An arginine on a helix of the target stands out at this site, ringed by acidic side chains from the starting design, an 88-residue minibinder. The target is the type-1 glutamine amidotransferase domain of GMP synthase from Deinococcus radiodurans.

Target sequence: SIVILDFGSQFTRLITRRFRELGAYSVILPGTASLERIQQENPQGIVLSGGPSSVYDEGAPRPAPGVLDLNVPILGVCYGMQYLAHEAGGDVKRAGKREYGKADLTEYGGRLFEGIQGEFVAWMSHSDSVTQLPQGYQVVARTEHTPVTAIENNDTRRYGVQFHPEVVHTPKGGQMLANFLDICGVTRD

Starting binder: SNPYEGLDPEELADEKDGDRHDDLLEELQYLLQYLQSYAKANPKKTARVKKRIKELTAELKKTKQYKKFKKDADQILEIARKIVEAAQ

The two are predicted to dock like this:
Amino acid sequence: SIVILDFGSQFTRLITRRFRELGAYSVILPGTASLERIQQENPQGIVLSGGPSSVYDEGAPRPAPGVLDLNVPILGVCYGMQYLAHEAGGDVKRAGKREYGKADLTEYGGRLFEGIQGEFVAWMSHSDSVTQLPQGYQVVARTEHTPVTAIENNDTRRYGVQFHPEVVHTPKGGQMLANFLDICGVTRD
Amino acid sequence: SNPYEGLDPEELADEKDGDRHDDLLEELQYLLQYLQSYAKANPKKTARVKKRIKELTAELKKTKQYKKFKKDADQILEIARKIVEAAQ
């Protein structure tokens, strides 16, 4: 199963819809759910949802202590990506040029995009952006205005995307989510 | 399996509210994609799509899910306004 930690995104329930369409079981827990509560689900992977906060906001939601140390793949979406980068020693800043709505990935690759070819259109809705990569991560996707659109650390199996793969405006988002399920070793169907 | 099985009345109402919210949001997203791609091709349909977006926005604002995530949800409404304003 996949545990989805909700940090205040209205799109979080769509992530469960996409996984269900792919034949995978998932459950949404509050983003602040305890490590014990998360472990009760015996997760094969974790998704950190998006949300409206900046990682620097006082009171910004965070996973409970120990959650990011779990030995399972973790995918951060939007805010979740920024949080992963920030916690690993990277830098997040207000984007100089905000991307809203439809954006084309000018390049993409890596494990999350395995087997995906051709045009990749993504839905963007962020005002903050990762500006310095943490050690061990590499950039695996970019747009014209968002140089760090997706990141991967394959040694720790930590992944991040700045776009929303769960929405219909990201037509190949399901393929990317299927790749994440494969990284997690989830049996589908 | 029945996702509503075992829920008390308040839990059931919350789950149905979430499902309704998600359905409205997906329709809104489809219509916004239509405007970004095809608004100029059919002015009469574009007018109807804009009217439906206004209705969907009003219905979204009534859901508990929208109110619970209002800060995030208001950001999508801003995107929707810009797309509608750009569409002819």
């Amino acid at each position: 199963s996949i545990v989805i930690l909700d940090f205040g995104s209205q799109f979080t329930r769509l992530i469960t819809r996409r996984f269900r369409e792919l034949g995978a079981y998932s459950v949404i827990l509050p983003g602040t759910a305890s490590l014990e509560r998360i472990q009760q689900e015996n997760p094969q992977g974790i998704v950190l949802s998006g949300g409206p906060s900046s990682v620097y906001d006082e009171g910004a939601p965070r996973p409970a202590p120990g959650v990011l140390d779990l030995n399972v793949p973790i995918l951060g979406v939007c805010y979740g990506m920024q949080y992963l980068a920030h916690e690993a020693g990277g830098d997040v800043k207000r984007a100089g040029k905000r991307e809203y709505g439809k954006a084309d990935l000018t390049e993409y690759g890596g494990r999350l995009f395995e087997g995906i070819q051709g045009e990749f259109v993504a839905w963007m809705s962020h005002s903050d952006s990762v500006t310095q990569l943490p050690q061990g991560y590499q950039v695996v996707a970019r747009t014209e205005h968002t140089p760090v659109t997706a990141i991967e650390n394959n040694d720790t199996r930590r992944y991040g995307v700045q776009f929303h793969p769960e929405v219909v405006h990201t037509p190949k988002g399901g393929q990317m989510l299927a790749n994440f399920l494969d990284i997690c070793g989830v049996t589908r169907d | 399996s029945n996702p509503y099985e075992g829920l008390d009345p308040e839990e059931l109402a919350d789950e149905k509210d979430g499902d309704r919210h998600d359905d409205l949001l997906e329709e809104l997203q489809y219509l916004l994609q239509y405007l970004q791609s095809y608004a100029k091709a059919n002015p009469k349909k574009t007018a109807r799509v804009k009217k439906r977006i206004k209705e969907l926005t009003a219905e979204l604002k009534k859901t508990k899910q929208y109110k619970k995530f209002k800060k995030d949800a208001d950001q999508i409404l801003e995107i929707a306004r810009k797309i509608v304003e750009a569409a002819q």

Every structure and binding outcome here is computed, not measured. Each design mutates the current lead, initially the starting binder, and is compared with it.

What does Asp72Met + Ala73Tyr do?

Prediction: Predicted affinity falls sharply. Binder Asp72 normally hydrogen-bonds to the backbone of target Gln10, which Ala73 grazes. The mutant cannot be placed reliably, so a lost bond or crowding is only a guess.

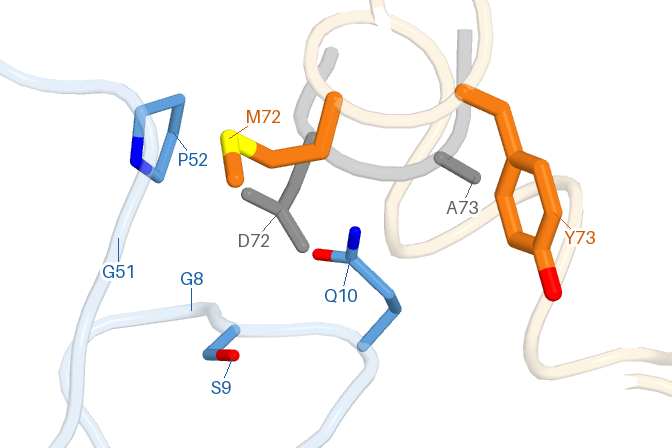
Asp72Met + Ala73Tyr near target Gln10 and Pro52, with old side chains gray, new ones orange and target residues blue. Each close-up shows one of several predicted models, with close polar atoms joined by dashes; the discussion ignores those that don't recur across predictions.

How does Glu26Lys + Gln65Asp fare?

Prediction: It is predicted to bind far more weakly. Binder Glu26 forms salt bridges with target Arg17 and Arg18, while Gln65 is peripheral. Lysine could repel those arginines, though the new pose is uncertain.

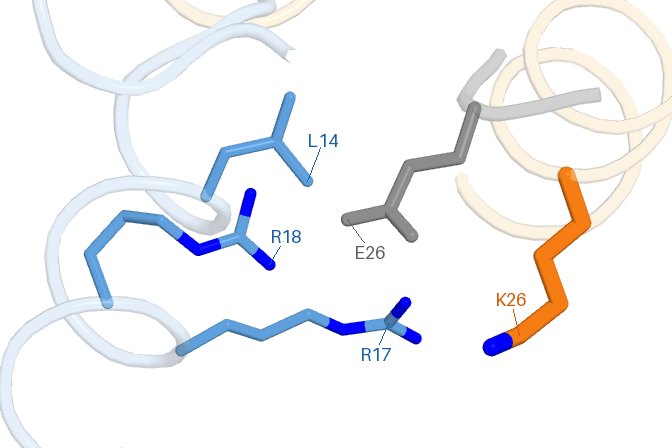
Glu26Lys, laid onto the lead's pose, near target Leu14, Arg17 and Arg18.

What about Asp19Gln + Lys71Leu?

Prediction: Predicted affinity decreases. In the lead, Asp19 pairs with target Arg13 and Lys71 rests against target Pro52. No dependable pose emerges, but neutral glutamine cannot keep a salt bridge.

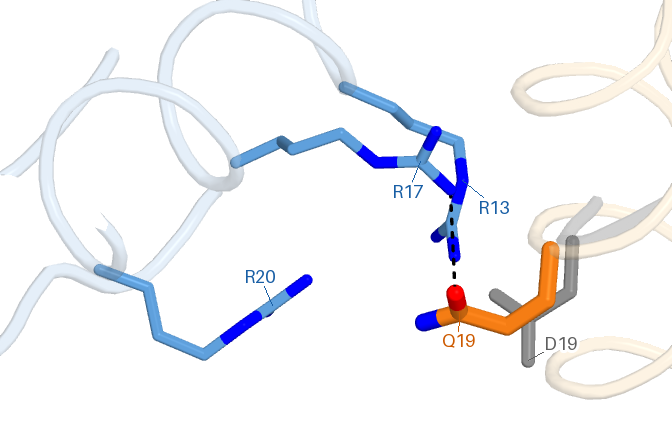
Asp19Gln beside target Arg13, Arg17 and Arg20.

What follows from Glu15Met + Gln36Val?

Prediction: The pair is predicted to impair binding. It removes another acidic partner of target Arg13, and a glutamine that skims target Lys102. The lost charge may matter, but the mutant's placement is unresolved.

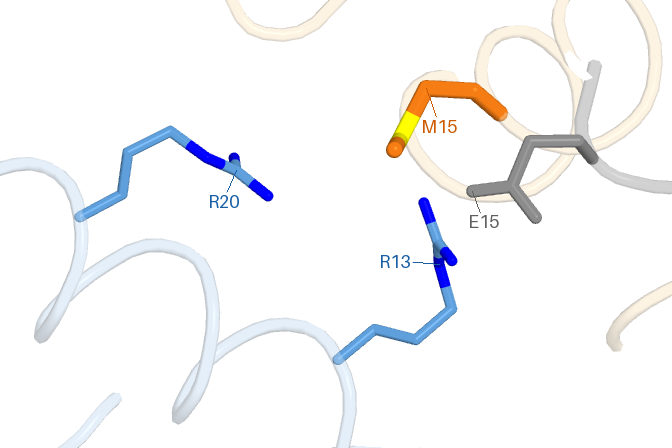
Glu15Met with target Arg13 and Arg20.

And Glu15Phe + Leu25Ala?

Prediction: Predicted affinity falls. The binder gives up an acid facing target Arg13 and trims a leucine lying against target Gln10 and Phe11. Either could contribute, and the new contacts are uncertain.

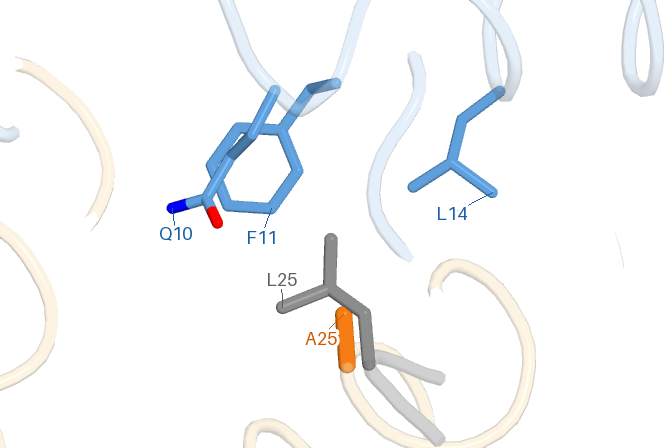
Leu25Ala near target Gln10, Phe11 and Leu14.

How does Gln29Tyr + Gln75Ser compare?

Prediction: Predicted affinity stays about level, and the lead stands. The tyrosine adds contact with target Phe11 and Trp123, while the serine loses a faint touch on target Pro52. The added contacts bring no evident net benefit.

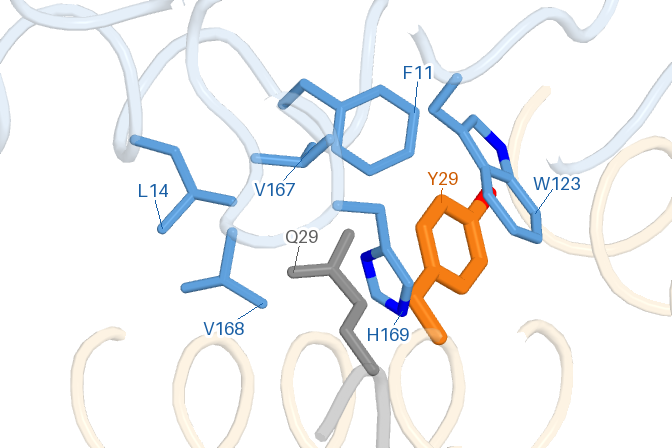
Gln29Tyr among target Phe11, Trp123, Val167 and His169.

What does Gln33Phe do?

Prediction: Predicted affinity rises greatly, making this the current lead. The glutamine only brushes target His169, whereas phenylalanine settles against it, and binder Leu32 now meets target Trp123. A broad aromatic face probably suits the histidine ring.

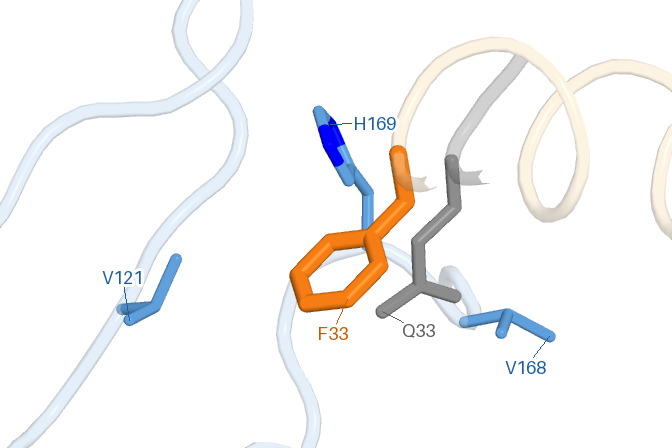
Gln33Phe near target Val121, Val168 and His169.

What about Phe69Met + Ala73Gly?

Prediction: This design is predicted to bind much more tightly and becomes the current lead. Binder Met69 keeps contact with target Gly8 and Ser9, and both it and binder Tyr66 gain backbone hydrogen bonds with target Gln10. Less bulk may let this loop sit closer, though neither mutation is tested alone.

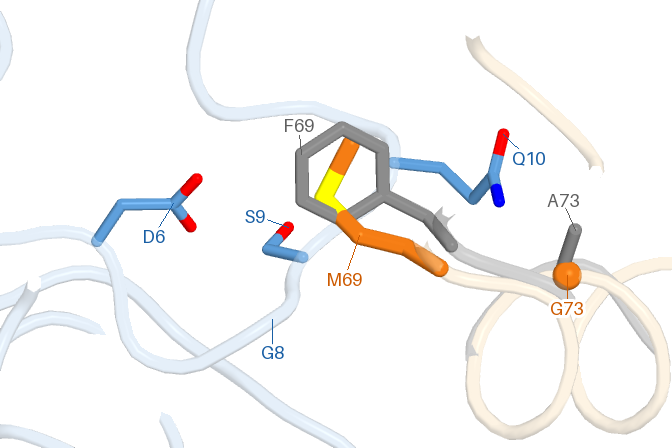
Phe69Met + Ala73Gly against target Asp6, Gly8, Ser9 and Gln10.

How does Phe33Met + Gln36Ser fare?

Prediction: Predicted affinity decreases. Methionine still reaches target His169, but serine loses the glutamine's hydrogen bond to the backbone of target Lys102. Shorter reach or the missing ring could be responsible.

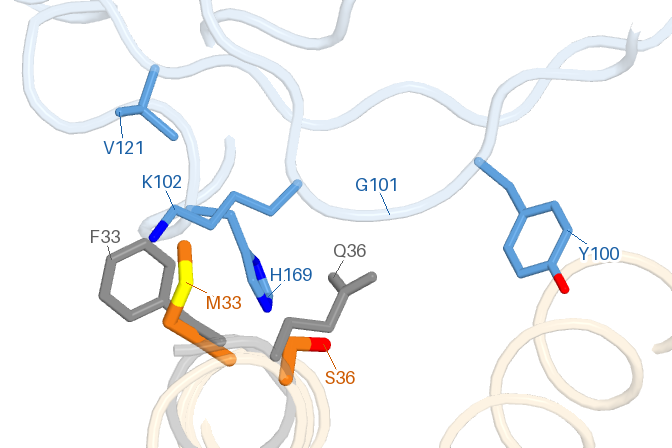
Phe33Met + Gln36Ser near target Gly101, Lys102 and His169.

What happens with Tyr66Asn + Gln75Met?

Prediction: The design is predicted to bind more weakly. Binder Asn66 keeps the backbone bond with target Gln10 but not the tyrosine's packing, and Met75 leaves target Pro52. Both target loops seem less well covered.

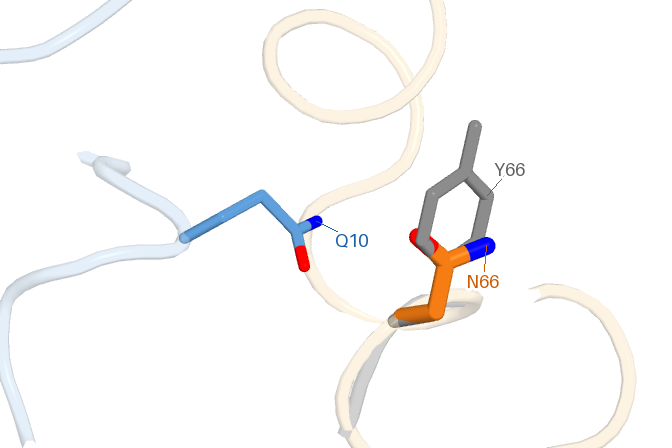
Tyr66Asn beside target Gln10.

And Phe33Leu + Gly73His?

Prediction: Predicted affinity falls steeply. Leucine still meets target His169 but loses the backbone hydrogen bond there. The new histidine bonds to target Gln10 while binder Tyr66 loses its own bond, hinting that bulk disturbs the fit.

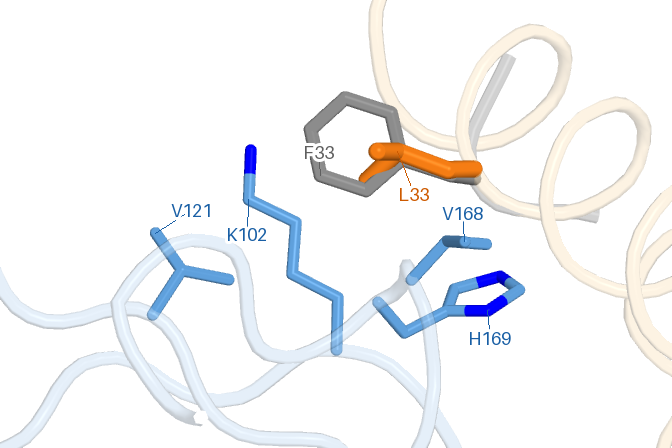
Phe33Leu near target Lys102, Val168 and His169.

What follows from Met69Phe + Gly73Ser?

Prediction: These mutations are predicted to impair binding severely. Restoring phenylalanine forfeits the backbone bond with target Gln10, and serine adds no firm contact. Binder Asp23 also loses its salt bridge with target Arg17 as binder Asp19 gains one, suggesting a wider shift.

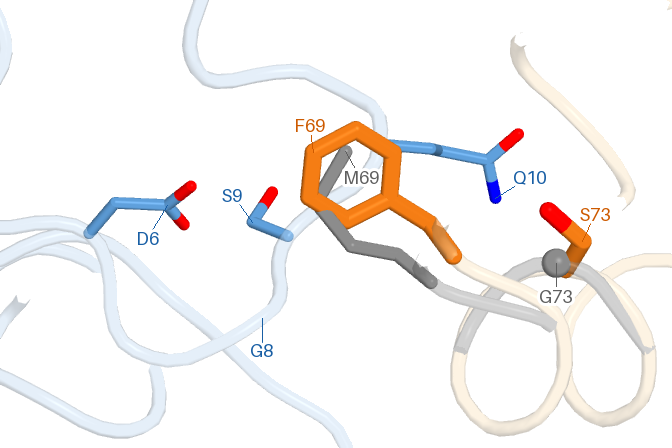
Met69Phe + Gly73Ser against target Gly8, Ser9 and Gln10.

How does Asp22Ala + Gln36Ile compare?

Prediction: Predicted affinity decreases greatly. Alanine still touches target Arg13 but cannot form the aspartate's salt bridge, and isoleucine loses the hydrogen bond to target Lys102. Both polar losses plausibly count.

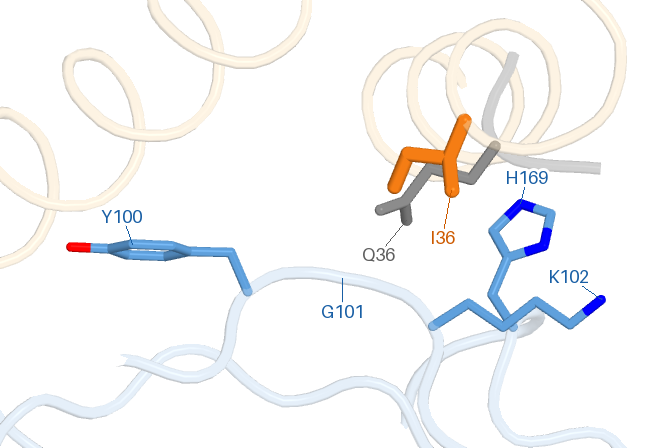
Gln36Ile near target Gly101, Lys102 and His169.

What does Asp22Met + Phe33Ile do?

Prediction: Far weaker binding is predicted. Methionine spreads over target Arg13, Leu14 and Arg17 without the salt bridge. Isoleucine reaches target Lys102 and Trp123 but drops the backbone bond with His169. Wider nonpolar contact apparently does not compensate.

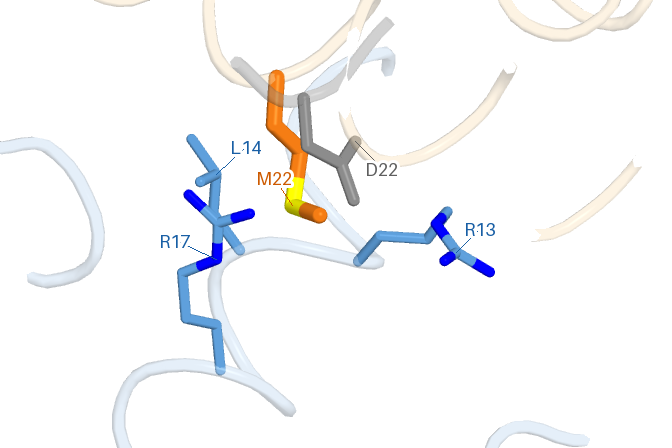
Asp22Met with target Arg13, Leu14 and Arg17.

What about Gly18Trp?

Prediction: Predicted affinity falls sharply. Where glycine hardly meets the target, tryptophan presses against its Arg13 and Ile28. Binder Asp22 and Gln65 lose their packing against that arginine, so the large ring may displace better partners.

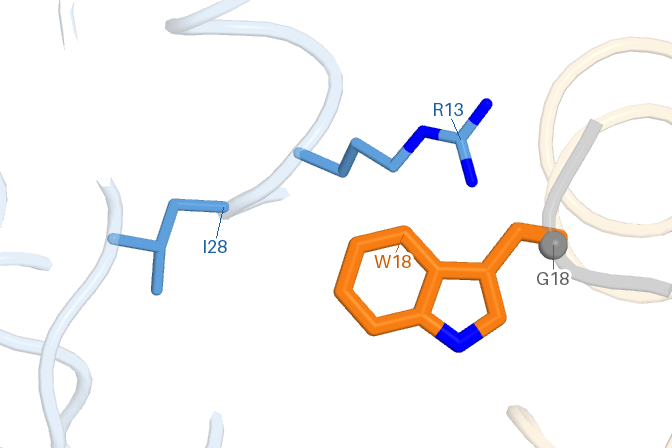
Gly18Trp beside target Arg13 and Ile28.

How does Phe33Val + Ser37Asp fare?

Prediction: It is predicted to bind more weakly. Unlike the serine, aspartate forms a salt bridge with target Lys102. Valine touches target Trp123 and His169 but lacks the backbone bond with the latter. Losing phenylalanine may outweigh the new charge pair.

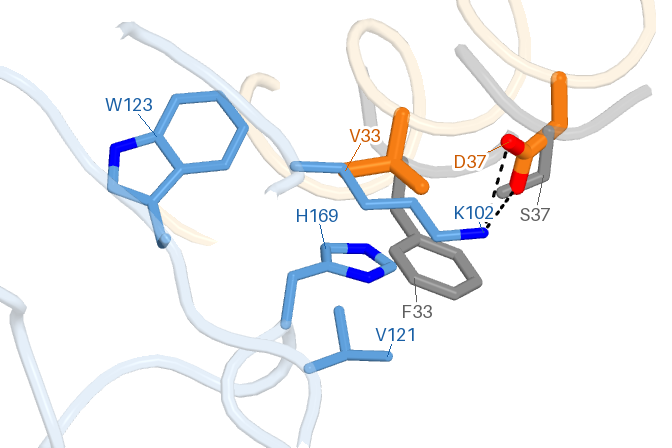
Phe33Val + Ser37Asp near target Lys102, Trp123 and His169.

What happens with Gln29Met + Gln75Lys?

Prediction: Predicted affinity increases, and this becomes the current lead. Methionine meets the same target residues as the glutamine, Phe11, Trp123 and Val167, perhaps matching their nonpolar character better. Lysine adds a hydrogen bond to the backbone of target Pro52. Either or both may contribute.

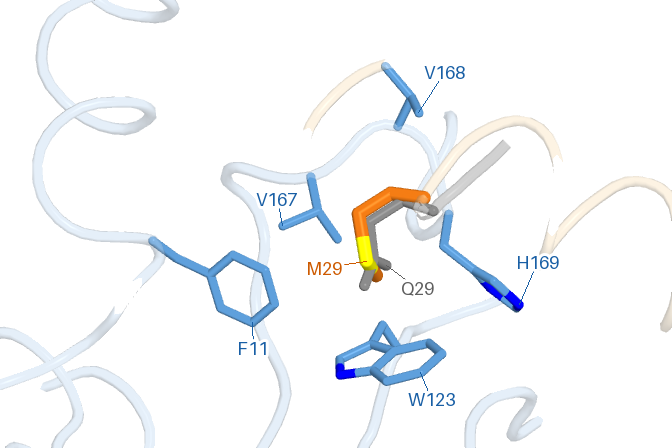
Gln29Met among target Phe11, Trp123 and Val167.

And Asp23Leu + Ile83Ala?

Prediction: The pair is predicted to impair binding greatly. The aspartate's salt bridge with target Arg17 disappears, as does the isoleucine's contact with target Trp123. Neither replacement engages the target steadily, so both losses may matter.

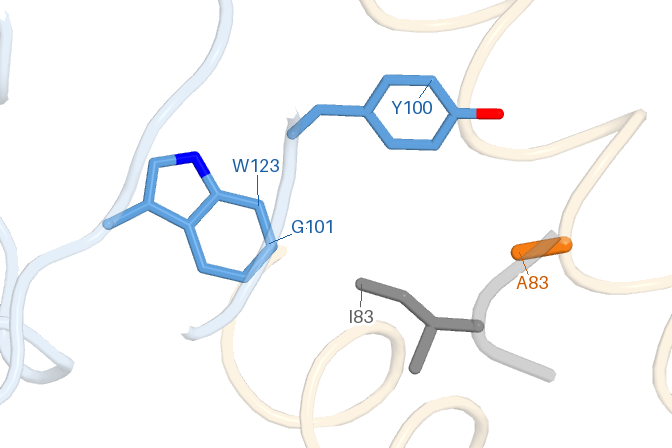
Ile83Ala near target Tyr100, Gly101 and Trp123.

Which design ranks highest overall?

It carries Gln29Met + Gln33Phe + Phe69Met + Ala73Gly + Gln75Lys and is predicted to bind far more tightly than the start, with a confidently modelled interface.

Its sequence: SNPYEGLDPEELADEKDGDRHDDLLEELMYLLFYLQSYAKANPKKTARVKKRIKELTAELKKTKQYKKMKKDGDKILEIARKIVEAAQ

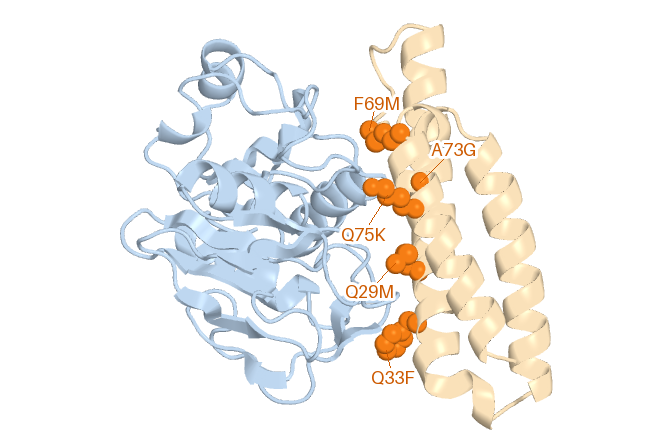
The whole complex, with the target pale blue, the binder pale orange and side chains that differ from the start as orange spheres.

What does this target want from a binder?

The predictions favor acids at binder positions 15, 19, 22, 23 and 26, facing target Arg13, Arg17 and Arg18. Nearby, they favor nonpolar binder residues Leu25, Met29, Leu32, Ile76, Ile79 and Ile83 over the patch around target Phe11 and Trp123. Binder Phe33 against target His169 has the clearest support, since most other preferences rest on paired mutations or modelled contacts alone.

Around target Gln10, they favor a flexible Met69, a tiny Gly73, an aromatic Tyr66 and a hydrogen-bonding Asp72 on the binder. Its long polar Gln36 and Lys75 reach the target backbone at Lys102 and Pro52, respectively. The predictions argue against removing or reversing the acidic charges, adding bulk at binder positions 18 or 73, and trading the ring of Phe33 for an aliphatic side chain.